# Designing a minibinder for a nuclear transport factor 2 family protein

How can a small protein cover oily and aromatic side chains while also satisfying the charges and backbone groups among them? That is the problem at this site on a nuclear transport factor 2 family protein from Xanthomonadaceae. All structures and binding changes here come from computer modelling, not measurement.

Target sequence: MRTALRSLAFAAALLAVPAAMAQTSDRDAVDRIMQTFLAAYPTADGAAVSQVFHKDGVMIGYSPARGSALLQRTGQELAEGFNGTPAANEDKRKRTYEIVDIAENLAAVRVNLDYPGWRGVDYIVLLKTDGQWQMISKTWTGVLTSNTP

Starting binder: MSDMSKEEQIELMKGFKDAMRDPKLSRKERKKEMKKAIKKLKKGGNFFAVLVEMIDNLSDSQLDKLNEMVKNGGDNPEGVDKILFMLDMWQFM

In silico complex, binder last:
Amino acid sequence: MRTALRSLAFAAALLAVPAAMAQTSDRDAVDRIMQTFLAAYPTADGAAVSQVFHKDGVMIGYSPARGSALLQRTGQELAEGFNGTPAANEDKRKRTYEIVDIAENLAAVRVNLDYPGWRGVDYIVLLKTDGQWQMISKTWTGVLTSNTP
Amino acid sequence: MSDMSKEEQIELMKGFKDAMRDPKLSRKERKKEMKKAIKKLKKGGNFFAVLVEMIDNLSDSQLDKLNEMVKNGGDNPEGVDKILFMLDMWQFM
Repeated sequence: MRTALRSLAFAAALLAVPAAMAQTSDRDAVDRIMQTFLAAYPTADGAAVSQVFHKDGVMIGYSPARGSALLQRTGQELAEGFNGTPAANEDKRKRTYEIVDIAENLAAVRVNLDYPGWRGVDYIVLLKTDGQWQMISKTWTGVLTSNTP
Repeated sequence: MSDMSKEEQIELMKGFKDAMRDPKLSRKERKKEMKKAIKKLKKGGNFFAVLVEMIDNLSDSQLDKLNEMVKNGGDNPEGVDKILFMLDMWQFM
């Protein structure tokens, strides 16, 4: 009886290990993509953005400079916006992210933007196809804040 | 832009082109003329105040890039939209 119980527990542990390793591998890949994307900002590196954001992906969100209209662009247009000229206060800008979820071949990431005068949030969706993760959407919002140090 | 008509977009681009093409203007003077062009549209409220602040905050490199885009752009809503997108990118993304 004790041998049969240990055999069942051992078999259950073996089935759990492959799933845990697959999740860790996917998390590492999503982390690398997010690190590549955020590292594009200091030099406005459009090539880096093109490597990780699908060119037909969708960015859509609100801009205070557009009133009530939604701003919508493709991943290619976003990459073109990273044109070698970074923001003036880039050295004072802070960006952090957290992986919200990985579900099969879909991942969601939250990015927090802390800029002088702006507090923003991106929600980014990634999809894994043919063994490769790519960003497929970016939706954002934010609030204007006091530019007080 | 939901807050700006096609005619207003064209008028803004003309003002920006004037500010960017005049060889006598310094960068500081170009910013001042661009802000005047925005204010000439006589739209109050948060939208135009944000746009004025975006121009005010441009670095020399950003202003030079914007000048390049204005010089190469048409006097049409699509040209203005590209410039406003770049300002959004620099400010909020």

Each round mutates the template, the best binder so far.

## p.Met89Ala

What does shortening this helix 5 side chain do?

It is predicted to weaken binding greatly. Binder Met89 lies against target Leu78, Gly81 and Phe82, whereas alanine makes no lasting contact, probably leaving that oily patch uncovered.

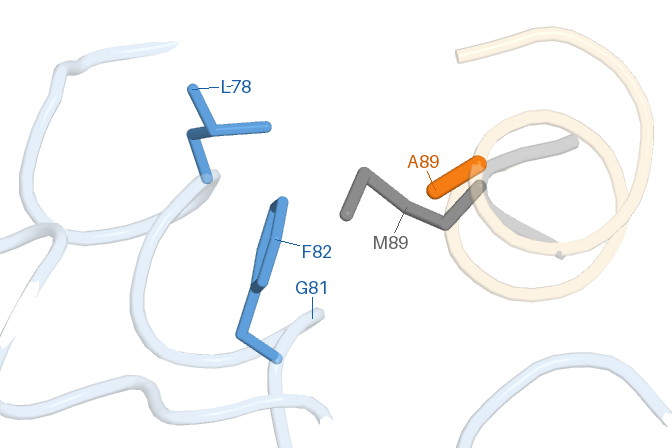
Binder p.Met89Ala near target Leu78, Gly81 and Phe82, with the old side chain gray, the new orange and target residues blue. In every panel, a dashed line is a polar contact in that particular model; the description keeps to bonds found in a majority of the models.

## p.Phe85Asp + p.Phe92Met

What if two helix 5 rings are replaced?

Predicted binding weakens sharply. Binder Phe85 had touched target Met59, Leu71 and Arg73, and Phe92 target Pro64, Trp118 and Leu144. The mutant cannot be placed reliably, so its contacts are unknown.

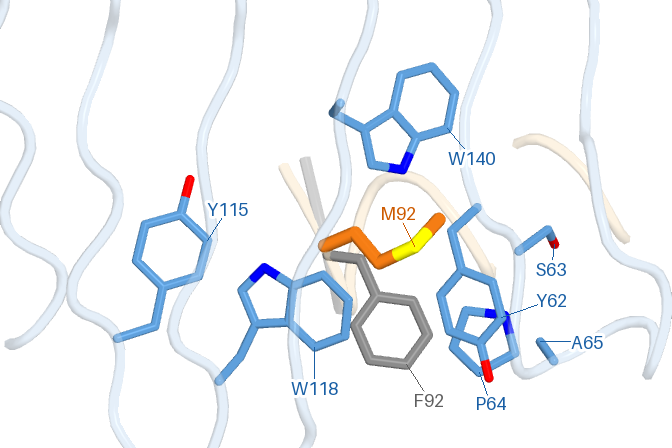
p.Phe92Met near target Pro64, Trp118 and Trp140.

## p.Phe47Gln + p.Met93Gln

How do glutamines fare in helix 3 and at the C-terminus?

They are predicted to strengthen binding, and both enter the template. Binder Gln47 adds a backbone hydrogen bond to phenylalanine's contact with target Ala65. Binder Gln93 keeps methionine's contacts with target Met59, Tyr115 and Trp140, adding hydrogen bonds to Lys138 and, through its own backbone, Tyr41. Amides seem to suit these partly polar spots, though neither is tested alone.

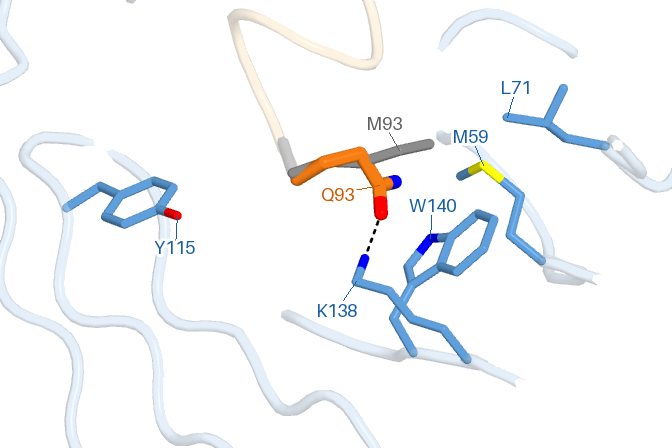
p.Met93Gln near target Met59, Lys138 and Trp140.

## p.Asp3Tyr + p.Phe85Leu

What comes of adding a ring near the N-terminus and removing one from helix 5?

The pair is predicted to weaken binding substantially. Binder Tyr3 meets target Arg66 more fully than aspartate did, but Leu85 loses target Met59 and Leu71, keeping Arg73 and Glu77. Leucine's shorter reach may be responsible.

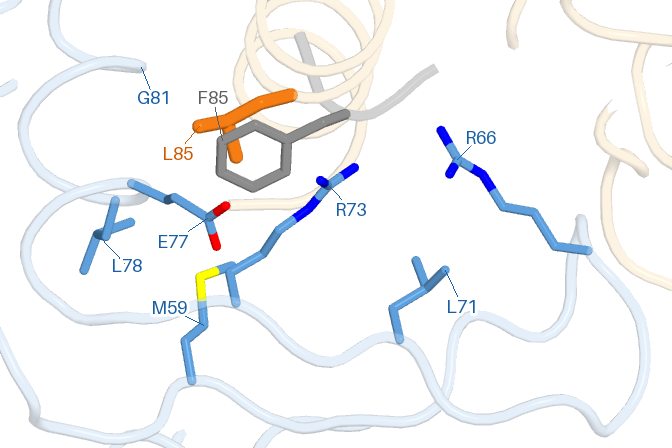
p.Phe85Leu near target Met59, Leu71, Arg73 and Glu77.

## p.Asp88Tyr

How does an aromatic compare with this helix 5 acid?

Tyrosine is predicted to weaken binding. It touches target Ala65, Arg66 and Leu71 but forfeits aspartate's hydrogen bond to Ser63, and binder Asp81 loses its salt bridge to target Arg66. Added bulk apparently cannot replace those polar links.

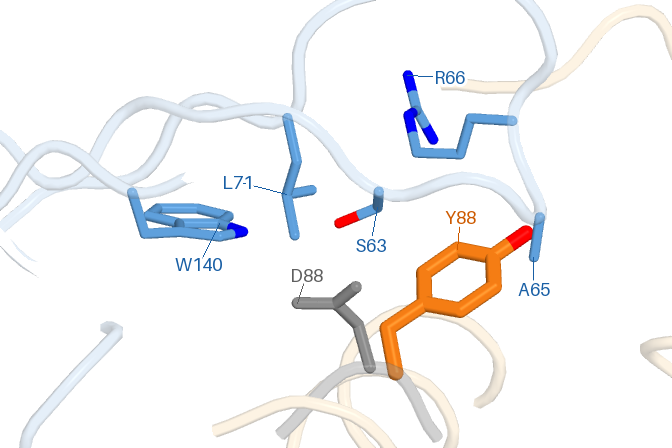
p.Asp88Tyr near target Ser63, Arg66 and Leu71.

## p.Asp81Gln + p.Met89Glu

What if an acid moves along helix 5?

A large weakening is predicted, with no trustworthy docked arrangement. Binder Asp81 had paired with target Arg66 and Arg73, and Met89 had covered target Leu78 and Phe82. Removing the first charge or burying the new one could each be costly.

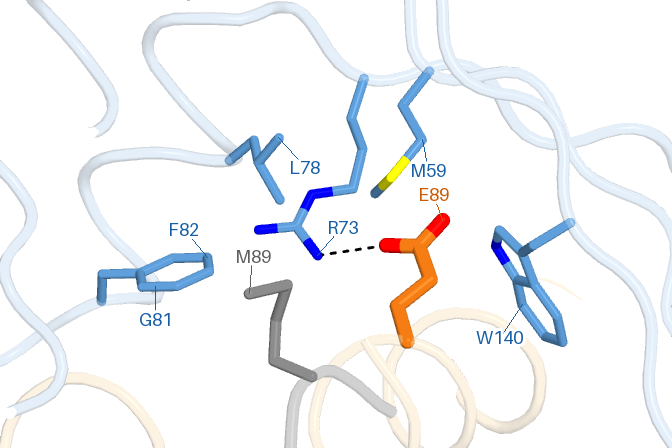
p.Met89Glu near target Leu78, Gly81 and Phe82.

## p.Met1Leu + p.Ser61Asn

What do conservative swaps at the N-terminus and in helix 4 do?

Predicted binding is essentially unchanged, and the template stays. Binder Leu1 only grazes target Arg66, where methionine had no stable contact, and Asn61 brushes target Thr85 as serine did.

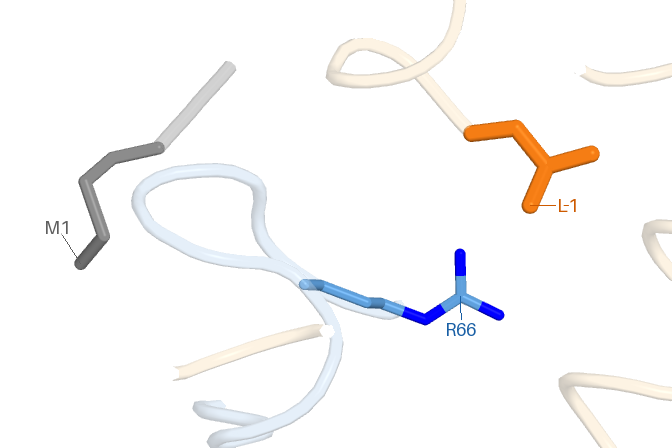
p.Met1Leu near target Arg66, with the old binder laid onto the new pose.

## p.Phe92Gln + p.Gln93Met

What if the terminal glutamine shifts back one place, with methionine following?

This is predicted to weaken binding severely. Binder Gln92 gains a hydrogen bond to target Tyr62's backbone but loses phenylalanine's contact with Leu144. Binder Met93 gives up the bonds to target Tyr41 and Lys138, a plausible cause, though the pairing prevents certainty.

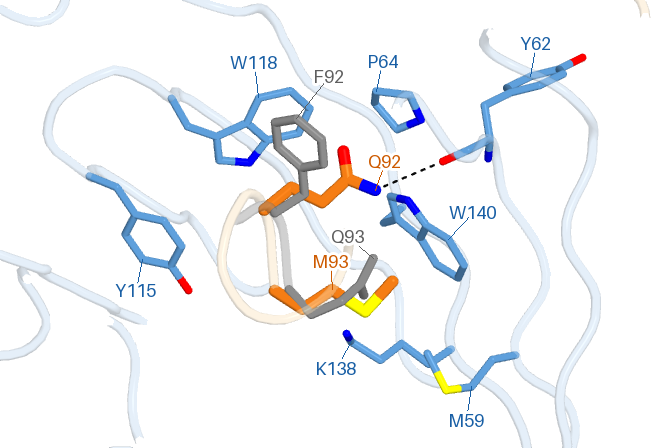
p.Phe92Gln + p.Gln93Met near target Tyr62, Trp118 and Lys138.

## p.Asp88Glu

What does lengthening this acid by one carbon do?

It is predicted to strengthen binding, and it joins the template. Binder Glu88 keeps target Ser63 and Leu71 and restores a salt bridge to Arg66 that aspartate lost when the glutamines arrived. The extra length probably lets one carboxylate serve both polar partners.

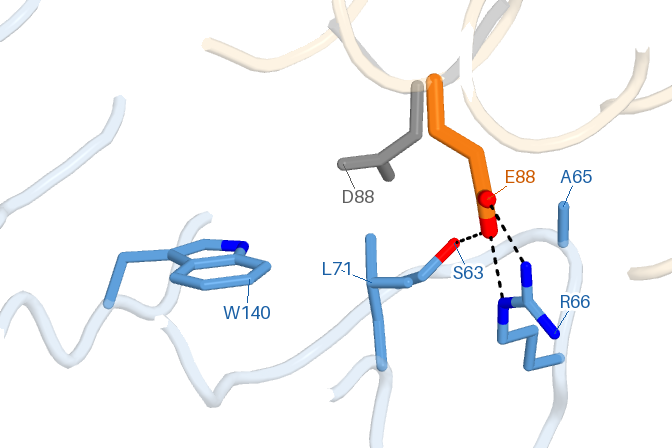
p.Asp88Glu near target Ser63, Arg66 and Leu71.

## p.Phe92Val

How does a small branched residue fare at the end of helix 5?

Predicted binding holds about level, so the template keeps phenylalanine. Binder Val92 preserves contact with target Pro64 and Trp118, including a hydrogen bond from its own backbone, suggesting the ring is dispensable.

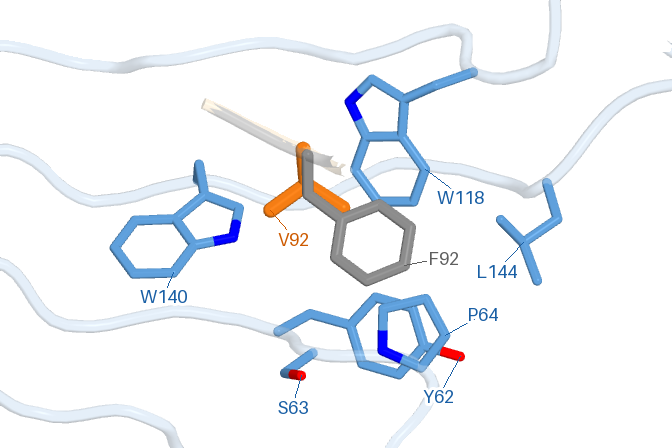
p.Phe92Val near target Pro64 and Trp118.

## p.Gln62Arg + p.Lys65Arg

What about two arginines in helix 4?

Together they are predicted to weaken binding markedly. Binder Arg62 adds a hydrogen bond to target Thr85's backbone, but Arg65 loses lysine's bond to target Asn83's backbone. Binder Trp90 also leaves target Thr85, so the bulkier pair may disturb the fit along this loop.

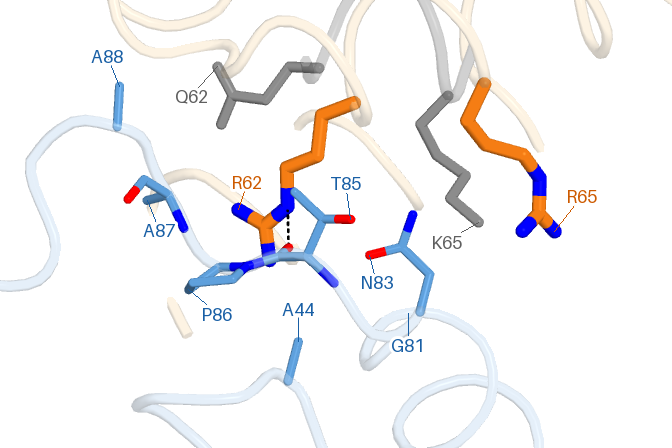
p.Gln62Arg + p.Lys65Arg near target Asn83, Thr85 and Pro86.

## p.Glu53Leu + p.Lys65Tyr

What if charges in helices 3 and 4 give way to more hydrophobic residues?

The model predicts stronger binding, and both are carried forward. Binder Leu53 skims target Pro116, Gly117, Trp118 and Leu144, where glutamate had no lasting contact. Binder Tyr65 rests on target Asn83 without lysine's hydrogen bond, while binder Met4 gains a backbone bond to target Arg66. These mixed changes do not clearly explain the gain.

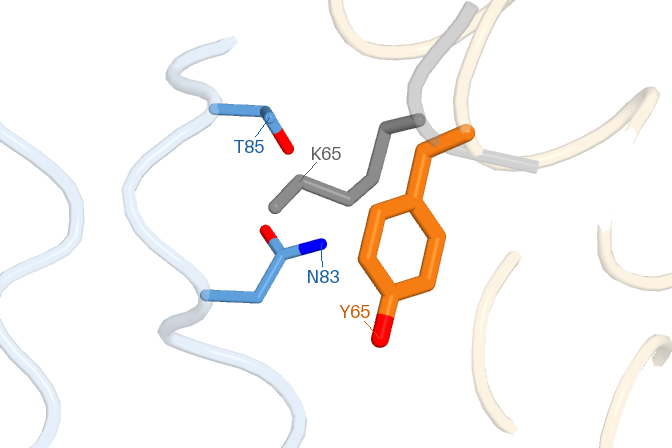
p.Lys65Tyr near target Asn83 and Thr85.

## p.Asn46Glu

What does a new charge in helix 3 do?

It makes little predicted difference and is not kept. Binder Glu46 touches target Leu144 as asparagine did, with no salt bridge.

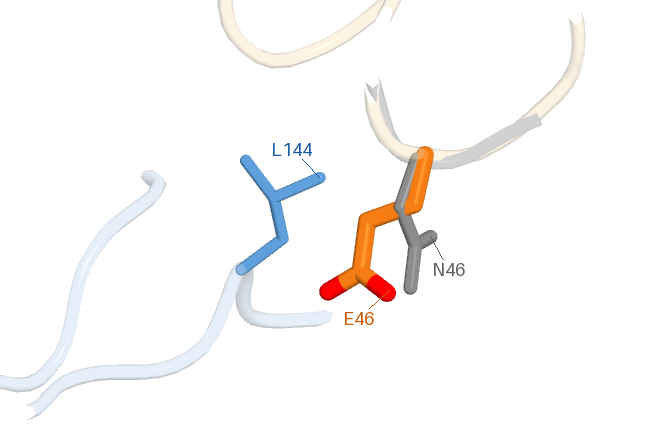
p.Asn46Glu near target Leu144.

## p.Phe85Tyr + p.Glu88Phe

How does a more aromatic helix 5 perform?

It is predicted to weaken binding. Binder Tyr85 keeps target Leu71 and Arg73 but loses Glu77. Binder Phe88 reaches target Pro64, Leu71 and Trp140 yet drops the bonds to Ser63 and Arg66, which likely matters, given tyrosine's result there.

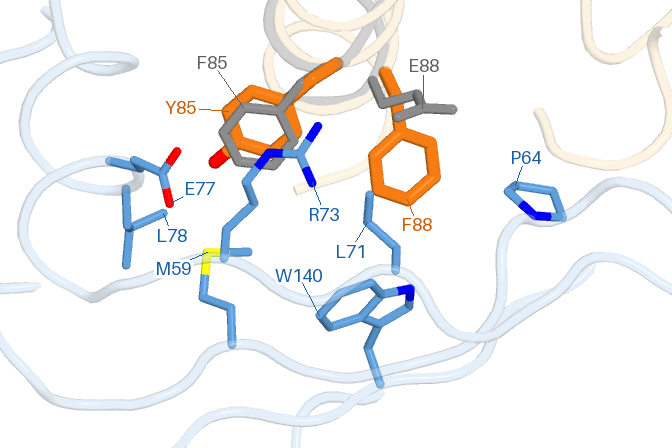
p.Phe85Tyr + p.Glu88Phe near target Pro64, Leu71, Arg73 and Trp140.

## p.Leu53Tyr + p.Glu88Arg

What follows from a ring in helix 3 and a charge reversal in helix 5?

Predicted binding weakens steeply. Binder Tyr53 sits closer to the target than leucine and hydrogen-bonds to target Pro116's backbone. Binder Arg88, however, loses glutamate's polar links and may be repelled by target Arg66.

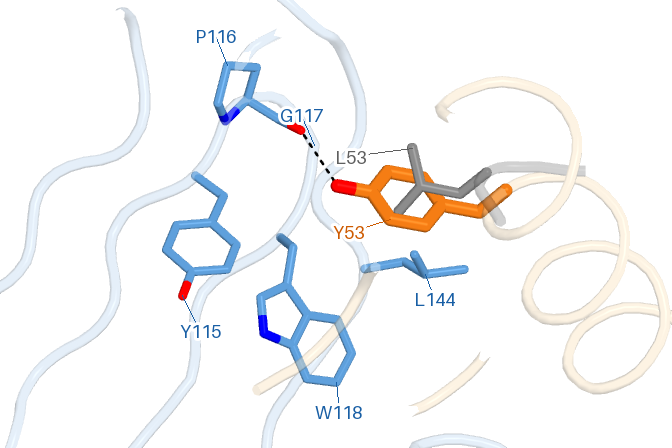
p.Leu53Tyr near target Pro116, Gly117, Trp118 and Leu144.

## p.Ala49Glu + p.Gln91Met

What if helix 3 gains an acid and helix 5 loses an amide?

Weaker binding is predicted. Binder Glu49 loses alanine's faint contact with target Leu144, and Met91 cannot reproduce glutamine's hydrogen bond to target Arg93. Binder Met4 also leaves target Arg66, so the cause is uncertain.

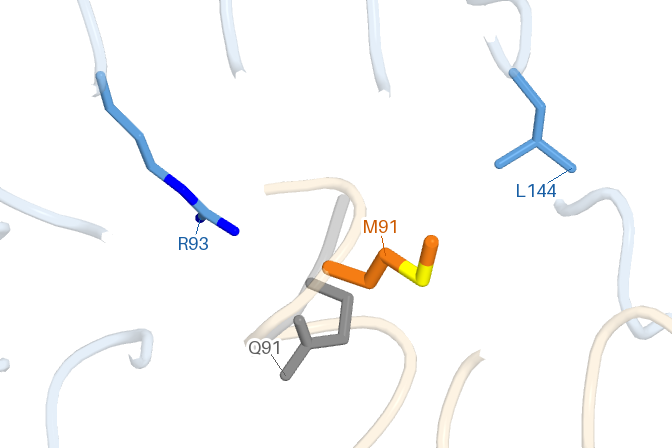
p.Gln91Met near target Arg93 and Leu144.

## p.Asn46Glu + p.Phe92Gln

How do these two mutations behave together?

Predicted binding scarcely moves, and neither is kept. Binder Glu46 still touches target Leu144, and Gln92 meets target Trp118 as phenylalanine did. This hints that p.Gln93Met drove the earlier loss alongside p.Phe92Gln, although the template has since changed.

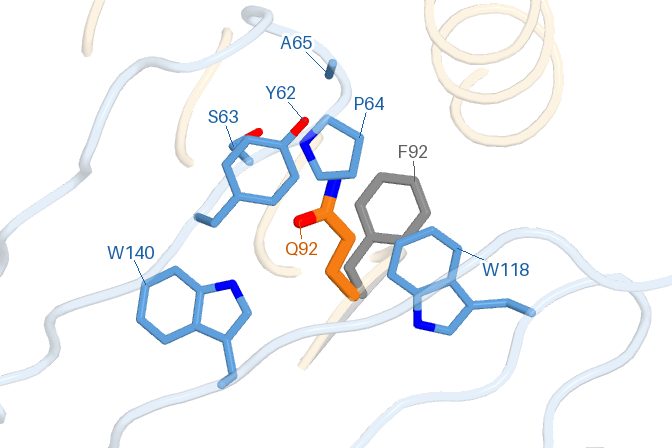
p.Phe92Gln near target Pro64 and Trp118.

## What this target wants

The best design carries p.Phe47Gln + p.Glu53Leu + p.Lys65Tyr + p.Asp88Glu + p.Met93Gln. It is predicted to bind far more strongly than the starting binder, with a confidently modelled interface.

Final binder: MSDMSKEEQIELMKGFKDAMRDPKLSRKERKKEMKKAIKKLKKGGNQFAVLVLMIDNLSDSQLDYLNEMVKNGGDNPEGVDKILFMLEMWQFQ

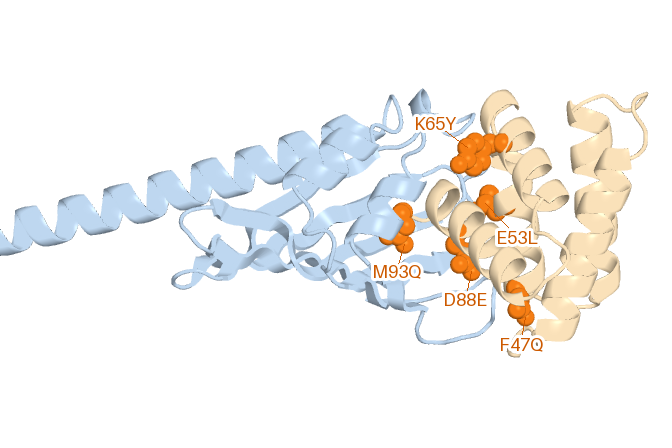
The whole final complex, with the target pale blue, the binder pale orange and side chains that differ from the start as orange spheres.

The predictions favor an interface built on binder helix 5 and the C-terminus. The clearest preferences are methionine at binder position 89, covering target Leu78 and Phe82, and glutamate at 88, linking target Ser63 and Arg66.

Paired mutations give less certain support to binder Asp81 beside the target's arginines, Phe85 over target Leu71 and Arg73, Gln91 at target Arg93, and Gln93 at target Lys138. Binder Gln47, Leu53 and Tyr65 are likewise favored only in combination. Binder position 46 tolerates glutamate, and 92 accepts valine or glutamine.

The predictions argue against truncating or charging binder position 89, putting rings or positive charge at 88, replacing Phe85, and installing arginines at both 62 and 65. They favor covering the oily patches while preserving the polar bonds beside them.